User: A methionine on a target helix sits amid the hydrophobic side chains of this nanobody. What does the surrounding site want from a binder? The target is a carrier domain-containing protein from Actinomycetes.

Target sequence: MHLPTLEVSVDRLMAVSRISVFDPDTPLTTSGVDSLDLMEWVYDMQEQYPDLGVDETIVESIDDTVTFRAVHQQLLAVHSTVAVAPAAGGK

Starting nanobody: QLQLVESGGGLVQAGGSMRLSCAASGSISGEIMGWHRQAPGKQRELVAAIFGGLTTYDDSVKGRFTISRDNTKNTVYLQMNSLKVEDTAVYYCARIVGGRNREANYWGQGTQVTVSS

A model of the two together, with the target as the first chain:
């Protein structure tokens, strides 16, 4: 039931891409992250968050304007269509 | 269990073209799919992979090979143009589970591609 924050998503992307500097608000096409890195990141997120229901639609259309923040928001949007919050709430 | 069957290989002259097909026994939607090849005496190497709108290619085939997929037919394709003798290998379709090491958990039996000079 725990959803990743943007910071967690960025940290995991940086780990699979082996980069040390990343701005989630720049276009992905200029960020130093390539298609294989993004494929690995999606796989890693599916493993770490198996309840998210993430599929390839979050990386279906990557153009010169798409940022990693936008990809992360799409990941959360997929989950929110299927997730049911626990009644108790809390951490 | 996913089964993968390659077809389309054969003998072709250098400079020629060939299209390989990989028929999957189940849905490939949501999967990273790829083509690997193994030349005689060499290790199996990733040639191309596809996931959603993302593709990647080995530098040795970039600009000459195109991977594509048809999820309604559960089929992956590899279009190979401007073939070189060095492209001679057994080509394998695979489902990739870890992109970092390009590991695969399902393999086809392979199809031979022979490029003659």
């Amino acid at each position: 039931m725990h959803l990743p924050t943007l910071e967690v998503s960025v940290d995991r992307l940086m780990a699979v891409s082996r980069i040390s500097v990343f701005d989630p608000d720049t276009p992905l096409t200029t960020s130093g992250v390539d298609s294989l890195d993004l494929m690995e990141w999606v796989y890693d997120m599916q493993e770490q968050y198996p309840d998210l229901g993430v599929d390839e639609t979050i990386v279906e259309s990557i153009d010169d304007t798409v940022t990693f923040r936008a990809v992360h928001q799409q990941l959360l949007a997929v989950h929110s269509t299927v997730a049911v919050a626990p009644a108790a709430g809390g951490k | 269990q996913l089964q993968l069957v390659e077809s389309g290989g054969g003998l072709v002259q250098a400079g020629g073209s060939m299209r390989l097909s990989c028929a999957a026994s189940g849905s490939i939607s949501g999967e990273i799919m790829g083509w690997h090849r193994q030349a005689p005496g060499k290790q199996r190497e990733l040639v191309a992979a596809i996931f959603g709108g993302l593709t990647t290619y080995d530098d040795s085939v970039k600009g000459r090979f195109t991977i594509s997929r048809d999820n309604t037919k559960n089929t992956v394709y590899l279009q190979m143009n401007s073939l070189k003798v060095e492209d001679t290998a057994v080509y394998y379709c695979a489902r990739i589970v870890g992109g970092r090491n390009r590991e695969a958990n399902y393999w086809g039996q392979g199809t031979q591609v022979t490029v003659s000079s």

Advisor: That is target M39, initially covered by binder I32 in CDR1 and F51 and L54 in CDR2. Numbering runs sequentially along each chain, not by an antibody scheme. All structures and outcomes here are computed, not measured.

User: Suppose G99→Y were introduced into the binder. What would happen to its binding?

Advisor: It would likely improve. In CDR3, glycine only grazes target E40, whereas tyrosine rests against it, plausibly filling unused space. This mutant becomes the parent sequence, the base for further edits.

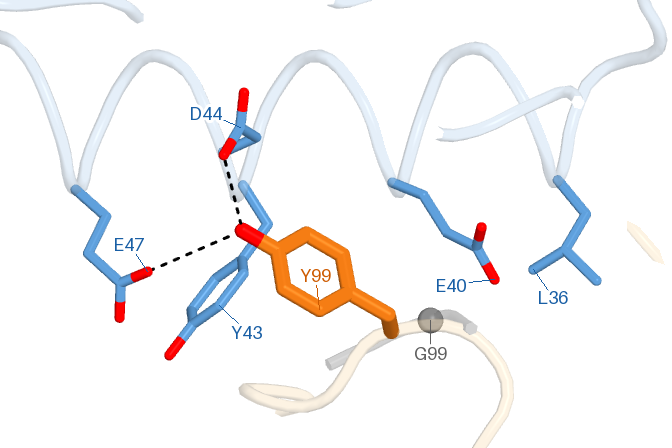
G99→Y near target L36, E40 and Y43, with the old residue gray, the new orange and the target's blue. The close-ups each come from a single predicted structure, whose polar contacts are dashed; a bond that most other predictions lack is treated as absent in the text.

User: Do G52→Y and G53→L sacrifice binding strength?

Advisor: Yes, a great deal of predicted strength. These CDR2 glycines lie beside target V59, and G53 forms a backbone-to-backbone hydrogen bond with it. The mutant cannot be placed reliably, so crowding of this turn is only a possible explanation.

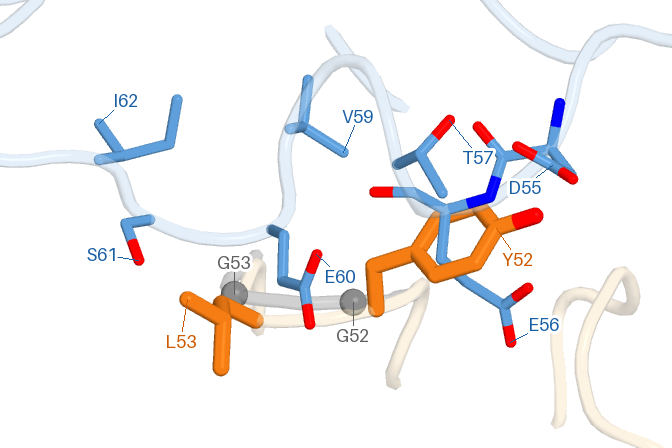
G52→Y and G53→L laid onto the parent's pose, near target E56, V59 and E60.

User: How would binding shift if the binder took on R100→Y?

Advisor: It would likely weaken sharply. This CDR3 arginine forms salt bridges with target D37 and E40, which neutral tyrosine cannot replace. That may be the cause, but the mutant has no dependable binding arrangement to inspect.

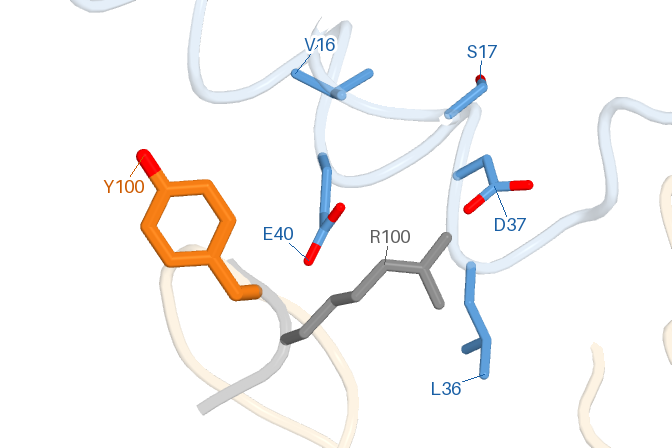
R100→Y near target V16, D37 and E40.

User: Is the interaction likely to be reinforced by T56→W?

Advisor: Yes, likely reinforced. The CDR2 threonine touches target L36 and M39, while tryptophan spreads over D34, S35 and L36 and hydrogen-bonds to D34. The binder also shifts, bringing its E31 and I32 into hydrogen bonds with target Y43, so the benefit may be partly indirect. The edit is kept.

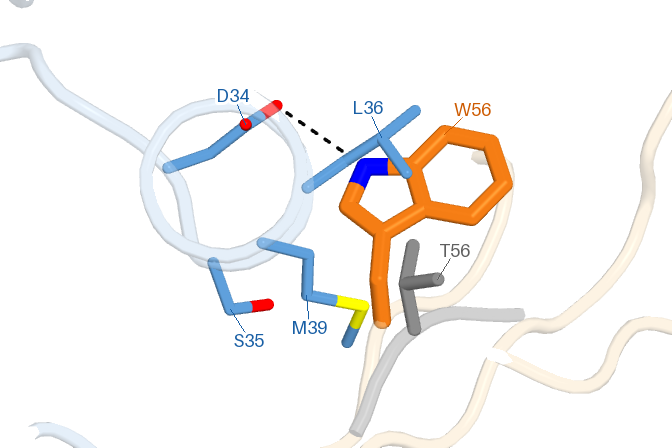
T56→W beside target D34, S35, L36 and M39.

User: Does the mutant with G30→N and E31→K enhance binding?

Advisor: Yes, it is predicted to. In CDR1, glycine makes little contact, whereas asparagine hydrogen-bonds to target Q46 and E56 and lies against D55. Lysine gives up glutamate's bond to target Y43, though its charge may suit this acidic surface. The contacts point toward N30, but the edits are not separated. Both enter the parent sequence.

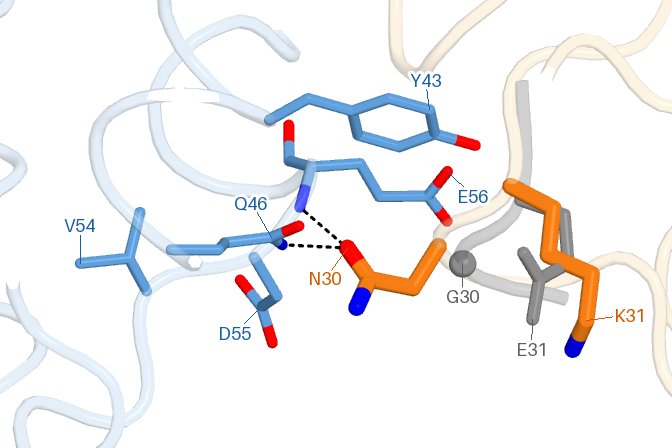
G30→N and E31→K near target Y43, Q46, D55 and E56.

User: Suppose K31→E and F51→L were introduced. What would happen?

Advisor: Binding would probably weaken. Leucine meets the same target residues as phenylalanine, M39, V42, E56 and V59, but may fill the space less fully. Position 31 goes from marginal contact to nothing lasting, and binder N30 and I32 lose their bonds to target Q46 and Y43. Either edit could be responsible.

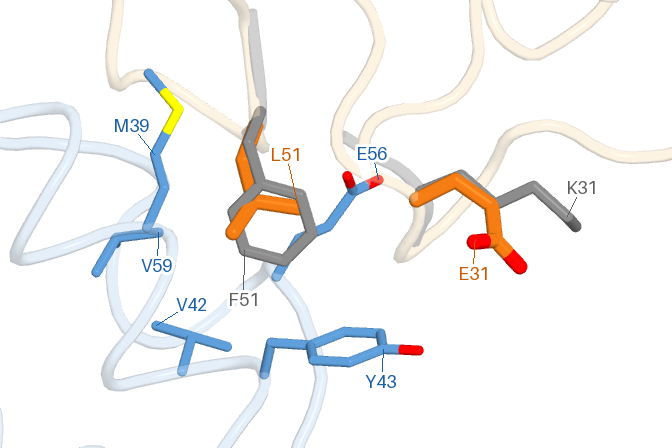
F51→L and K31→E near target M39, V42, Y43, E56 and V59.

User: Do L54→Y and G98→D cost binding strength?

Advisor: Yes, the predicted loss is large. Tyrosine keeps leucine's target neighbors, including L38, M39, V59 and I62, but the backbone bond from binder G53 to target V59 disappears. In CDR3, aspartate puts a negative charge beside target E40. Bulk and repulsion may both contribute.

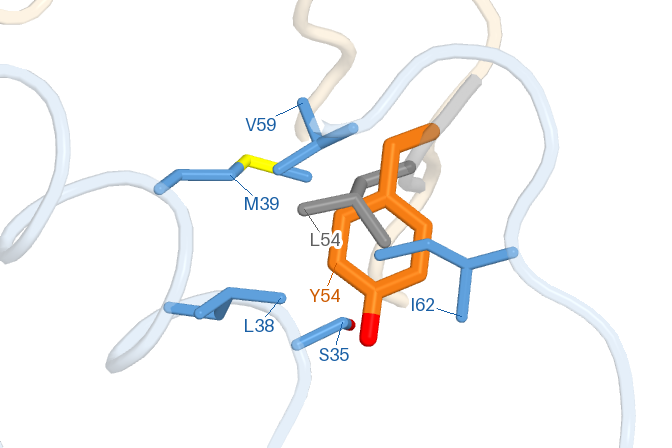
L54→Y among target S35, L38, M39, V59 and I62.

User: How would binding shift with G98→S?

Advisor: It would probably not shift. Glycine only brushes target E40 and Y43, and serine finds no stable partner here. The parent sequence stays as it is.

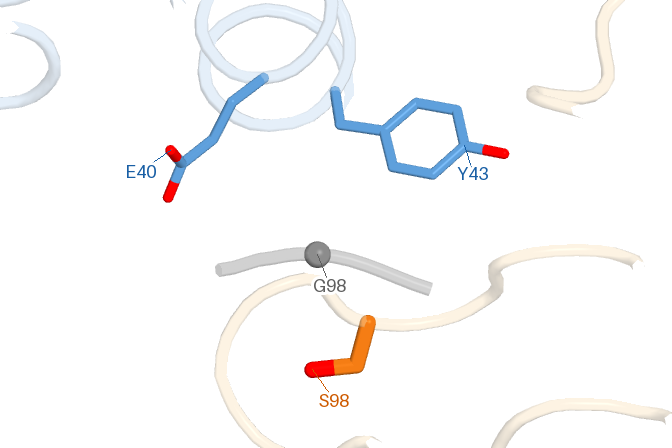
G98→S near target E40 and Y43.

User: Is N30→F likely to reinforce the interaction?

Advisor: No, it would likely undermine it severely. Phenylalanine lies against target D55 and E56, but asparagine's hydrogen bonds to Q46 and E56 vanish, as does the salt bridge from binder R69 to target E56. This polar patch seems to reward an amide's hydrogen bonding over added surface.

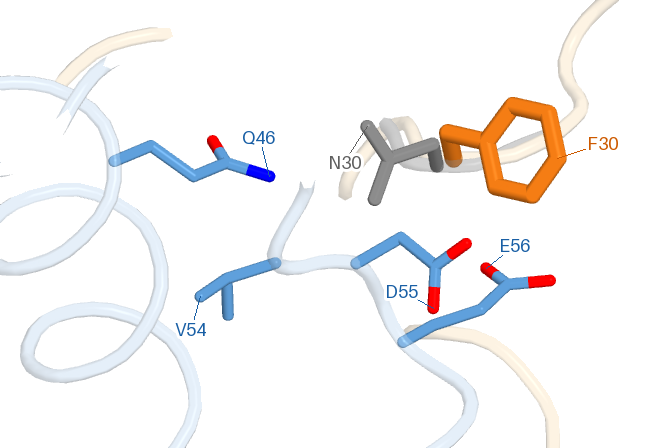
N30→F beside target Q46, V54, D55 and E56.

User: Does the I32→Y mutant enhance binding?

Advisor: No, it reduces predicted binding. Like isoleucine, tyrosine contacts target M39 and Y43. It also hydrogen-bonds to target Q46, while binder N30 loses its own bond there. The new bond may simply displace a useful one.

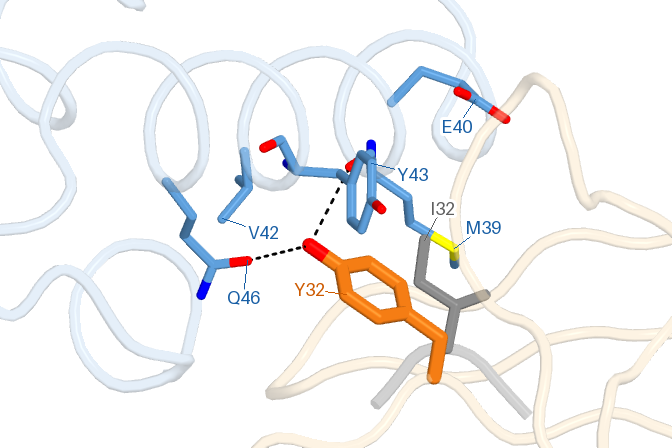
I32→Y near target M39, Y43 and Q46.

User: Suppose G98→S and Y99→T were introduced together. What would happen to binding?

Advisor: It would likely improve. Tyrosine leans on target V16 and E40, whereas threonine touches L36 and hydrogen-bonds to its backbone and to E40. Serine now bonds to target E40 too. Since G98→S alone changes little, threonine appears to make the difference, perhaps by letting both small hydroxyl groups approach the carboxylate. Both edits are carried forward.

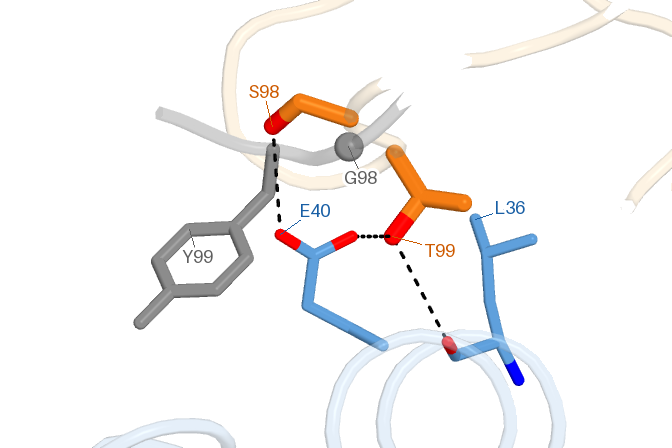
Y99→T and G98→S near target L36 and E40, with the old binder laid onto the new pose.

User: Do N30→G and W56→T sacrifice binding strength?

Advisor: Yes, heavily, in the predictions. Glycine reaches target Q46 and E56 through its backbone but has no amide side chain to offer. Threonine still touches target L36, without tryptophan's bond to D34. How the loss divides between these reversions is unclear.

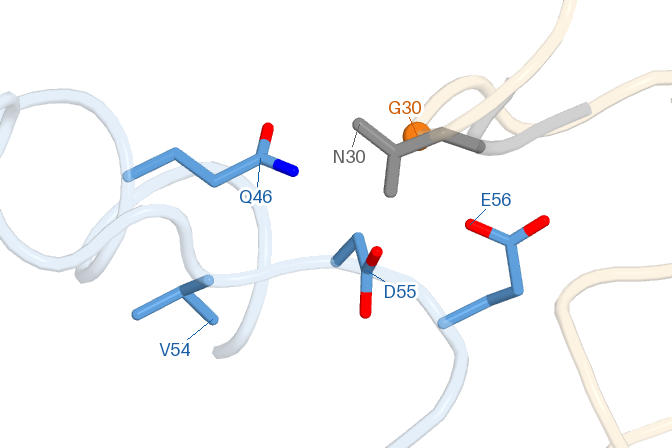
N30→G beside target Q46, D55 and E56.

User: How would binding shift if the binder took on W56→I and T99→M?

Advisor: It would likely become much weaker. Both new side chains contact target L36, but isoleucine loses the bond to D34, and methionine keeps only the bond from its own backbone to E40. Hydrophobic contact apparently cannot replace these side-chain hydrogen bonds.

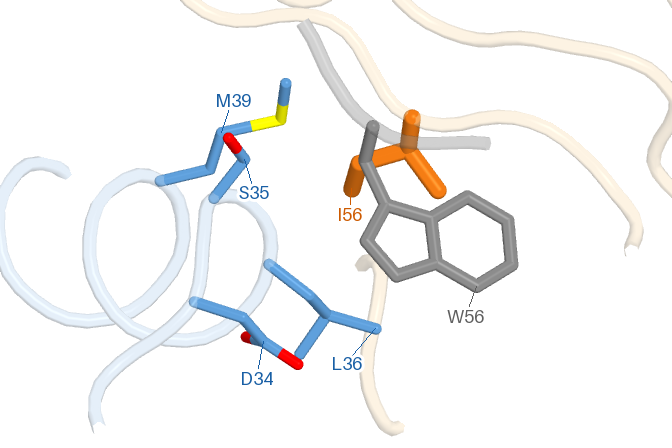
W56→I beside target D34, S35, L36 and M39.

User: Is the interaction likely to be reinforced by F51→Q with R100→G?

Advisor: No, likely badly undermined. Of phenylalanine's target partners, polar glutamine retains only M39, and binder N30 loses its hold on target Q46 and D55. In this parent, R100 sits near the similarly charged target R18. Glycine removes that pairing and makes a backbone bond to target E40. Lost aromatic packing is thus a plausible cause, though it is not isolated.

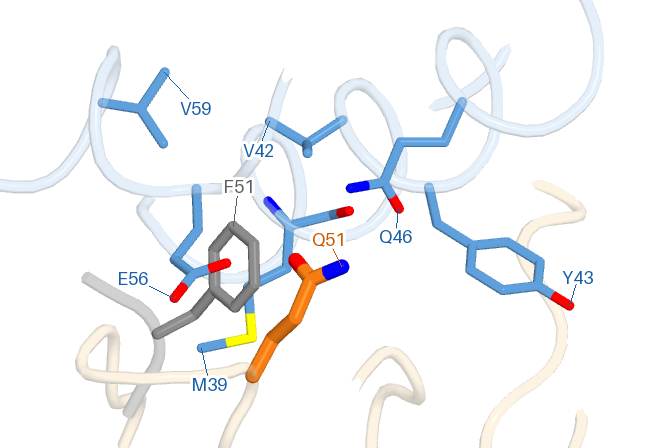
F51→Q among target M39, V42, E56 and V59.

User: Does the mutant with F51→I and S98→H enhance binding?

Advisor: No, modelled binding falls steeply. Isoleucine misses target V42 and V59, which phenylalanine reaches. Histidine keeps a bond to target E40 and presses against Y43, while binder I32 loses contact with that tyrosine. Shorter reach at one position and extra bulk at the other could both matter.

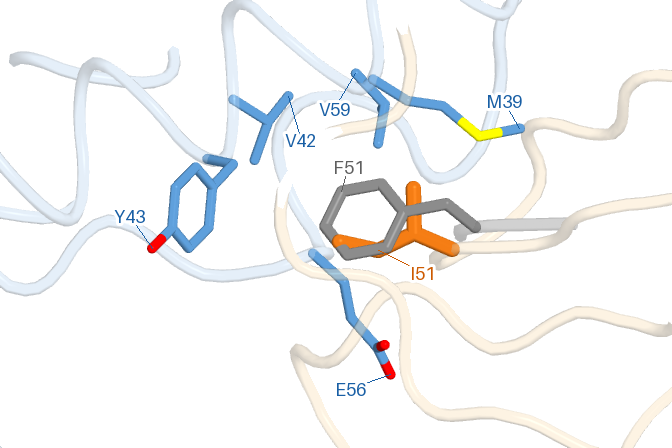
F51→I among target M39, V42, Y43, E56 and V59.

User: Suppose I32→P and A49→V were introduced. What would happen?

Advisor: Binding would probably weaken greatly. Proline, which has no backbone NH and restricts loop shape, loses isoleucine's contact with target M39 and its backbone bond to Y43. In CDR2, valine touches target M39 as alanine does, but binder W56 loses its bond to target D34. Neither edit can be blamed alone.

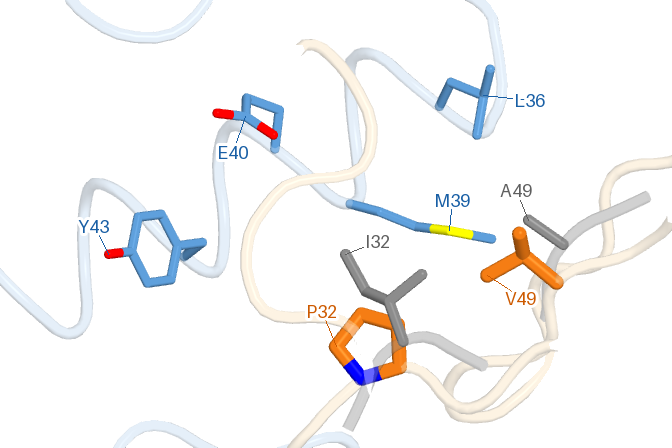
I32→P and A49→V near target L36, M39, E40 and Y43.

User: Which design ranks highest, and what does this target want?

Advisor: The mutant carrying G30→N, E31→K, T56→W, G98→S and G99→T, whose predicted binding is far better than the start's.

Its sequence: QLQLVESGGGLVQAGGSMRLSCAASGSISNKIMGWHRQAPGKQRELVAAIFGGLTWYDDSVKGRFTISRDNTKNTVYLQMNSLKVEDTAVYYCARIVSTRNREANYWGQGTQVTVSS

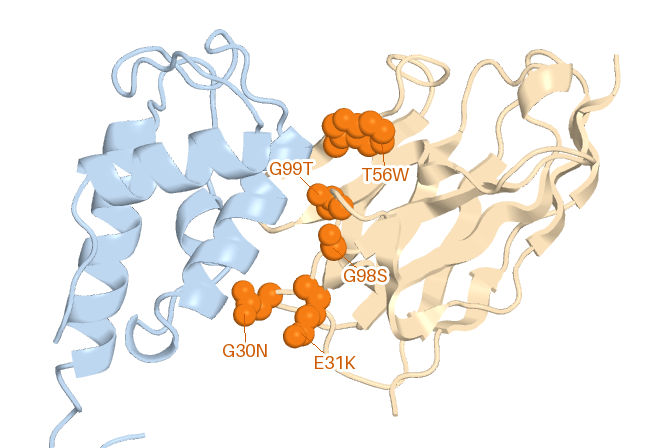
The final complex, with the target pale blue, the binder pale orange and side chains that differ from the start as orange spheres.

The predictions favor a hydrophobic center, with binder I32, F51 and L54 around target M39 and the ring of F51 extending to target V42 and V59. Beside them, binder glycines 52 and 53 let the backbone bond to the target.

Around that center, they favor side chains that donate hydrogen bonds: binder N30 for target Q46 and E56, W56 for target D34, and the small hydroxyl pair S98 and T99 for target E40. The separate contribution of binder K31 remains uncertain.

They disfavor phenylalanine at binder position 30 and tyrosine at 32 or 100. On the weaker evidence of paired edits, they also argue against replacing F51, enlarging positions 52 to 54, putting proline at 32, or placing an acid beside target E40.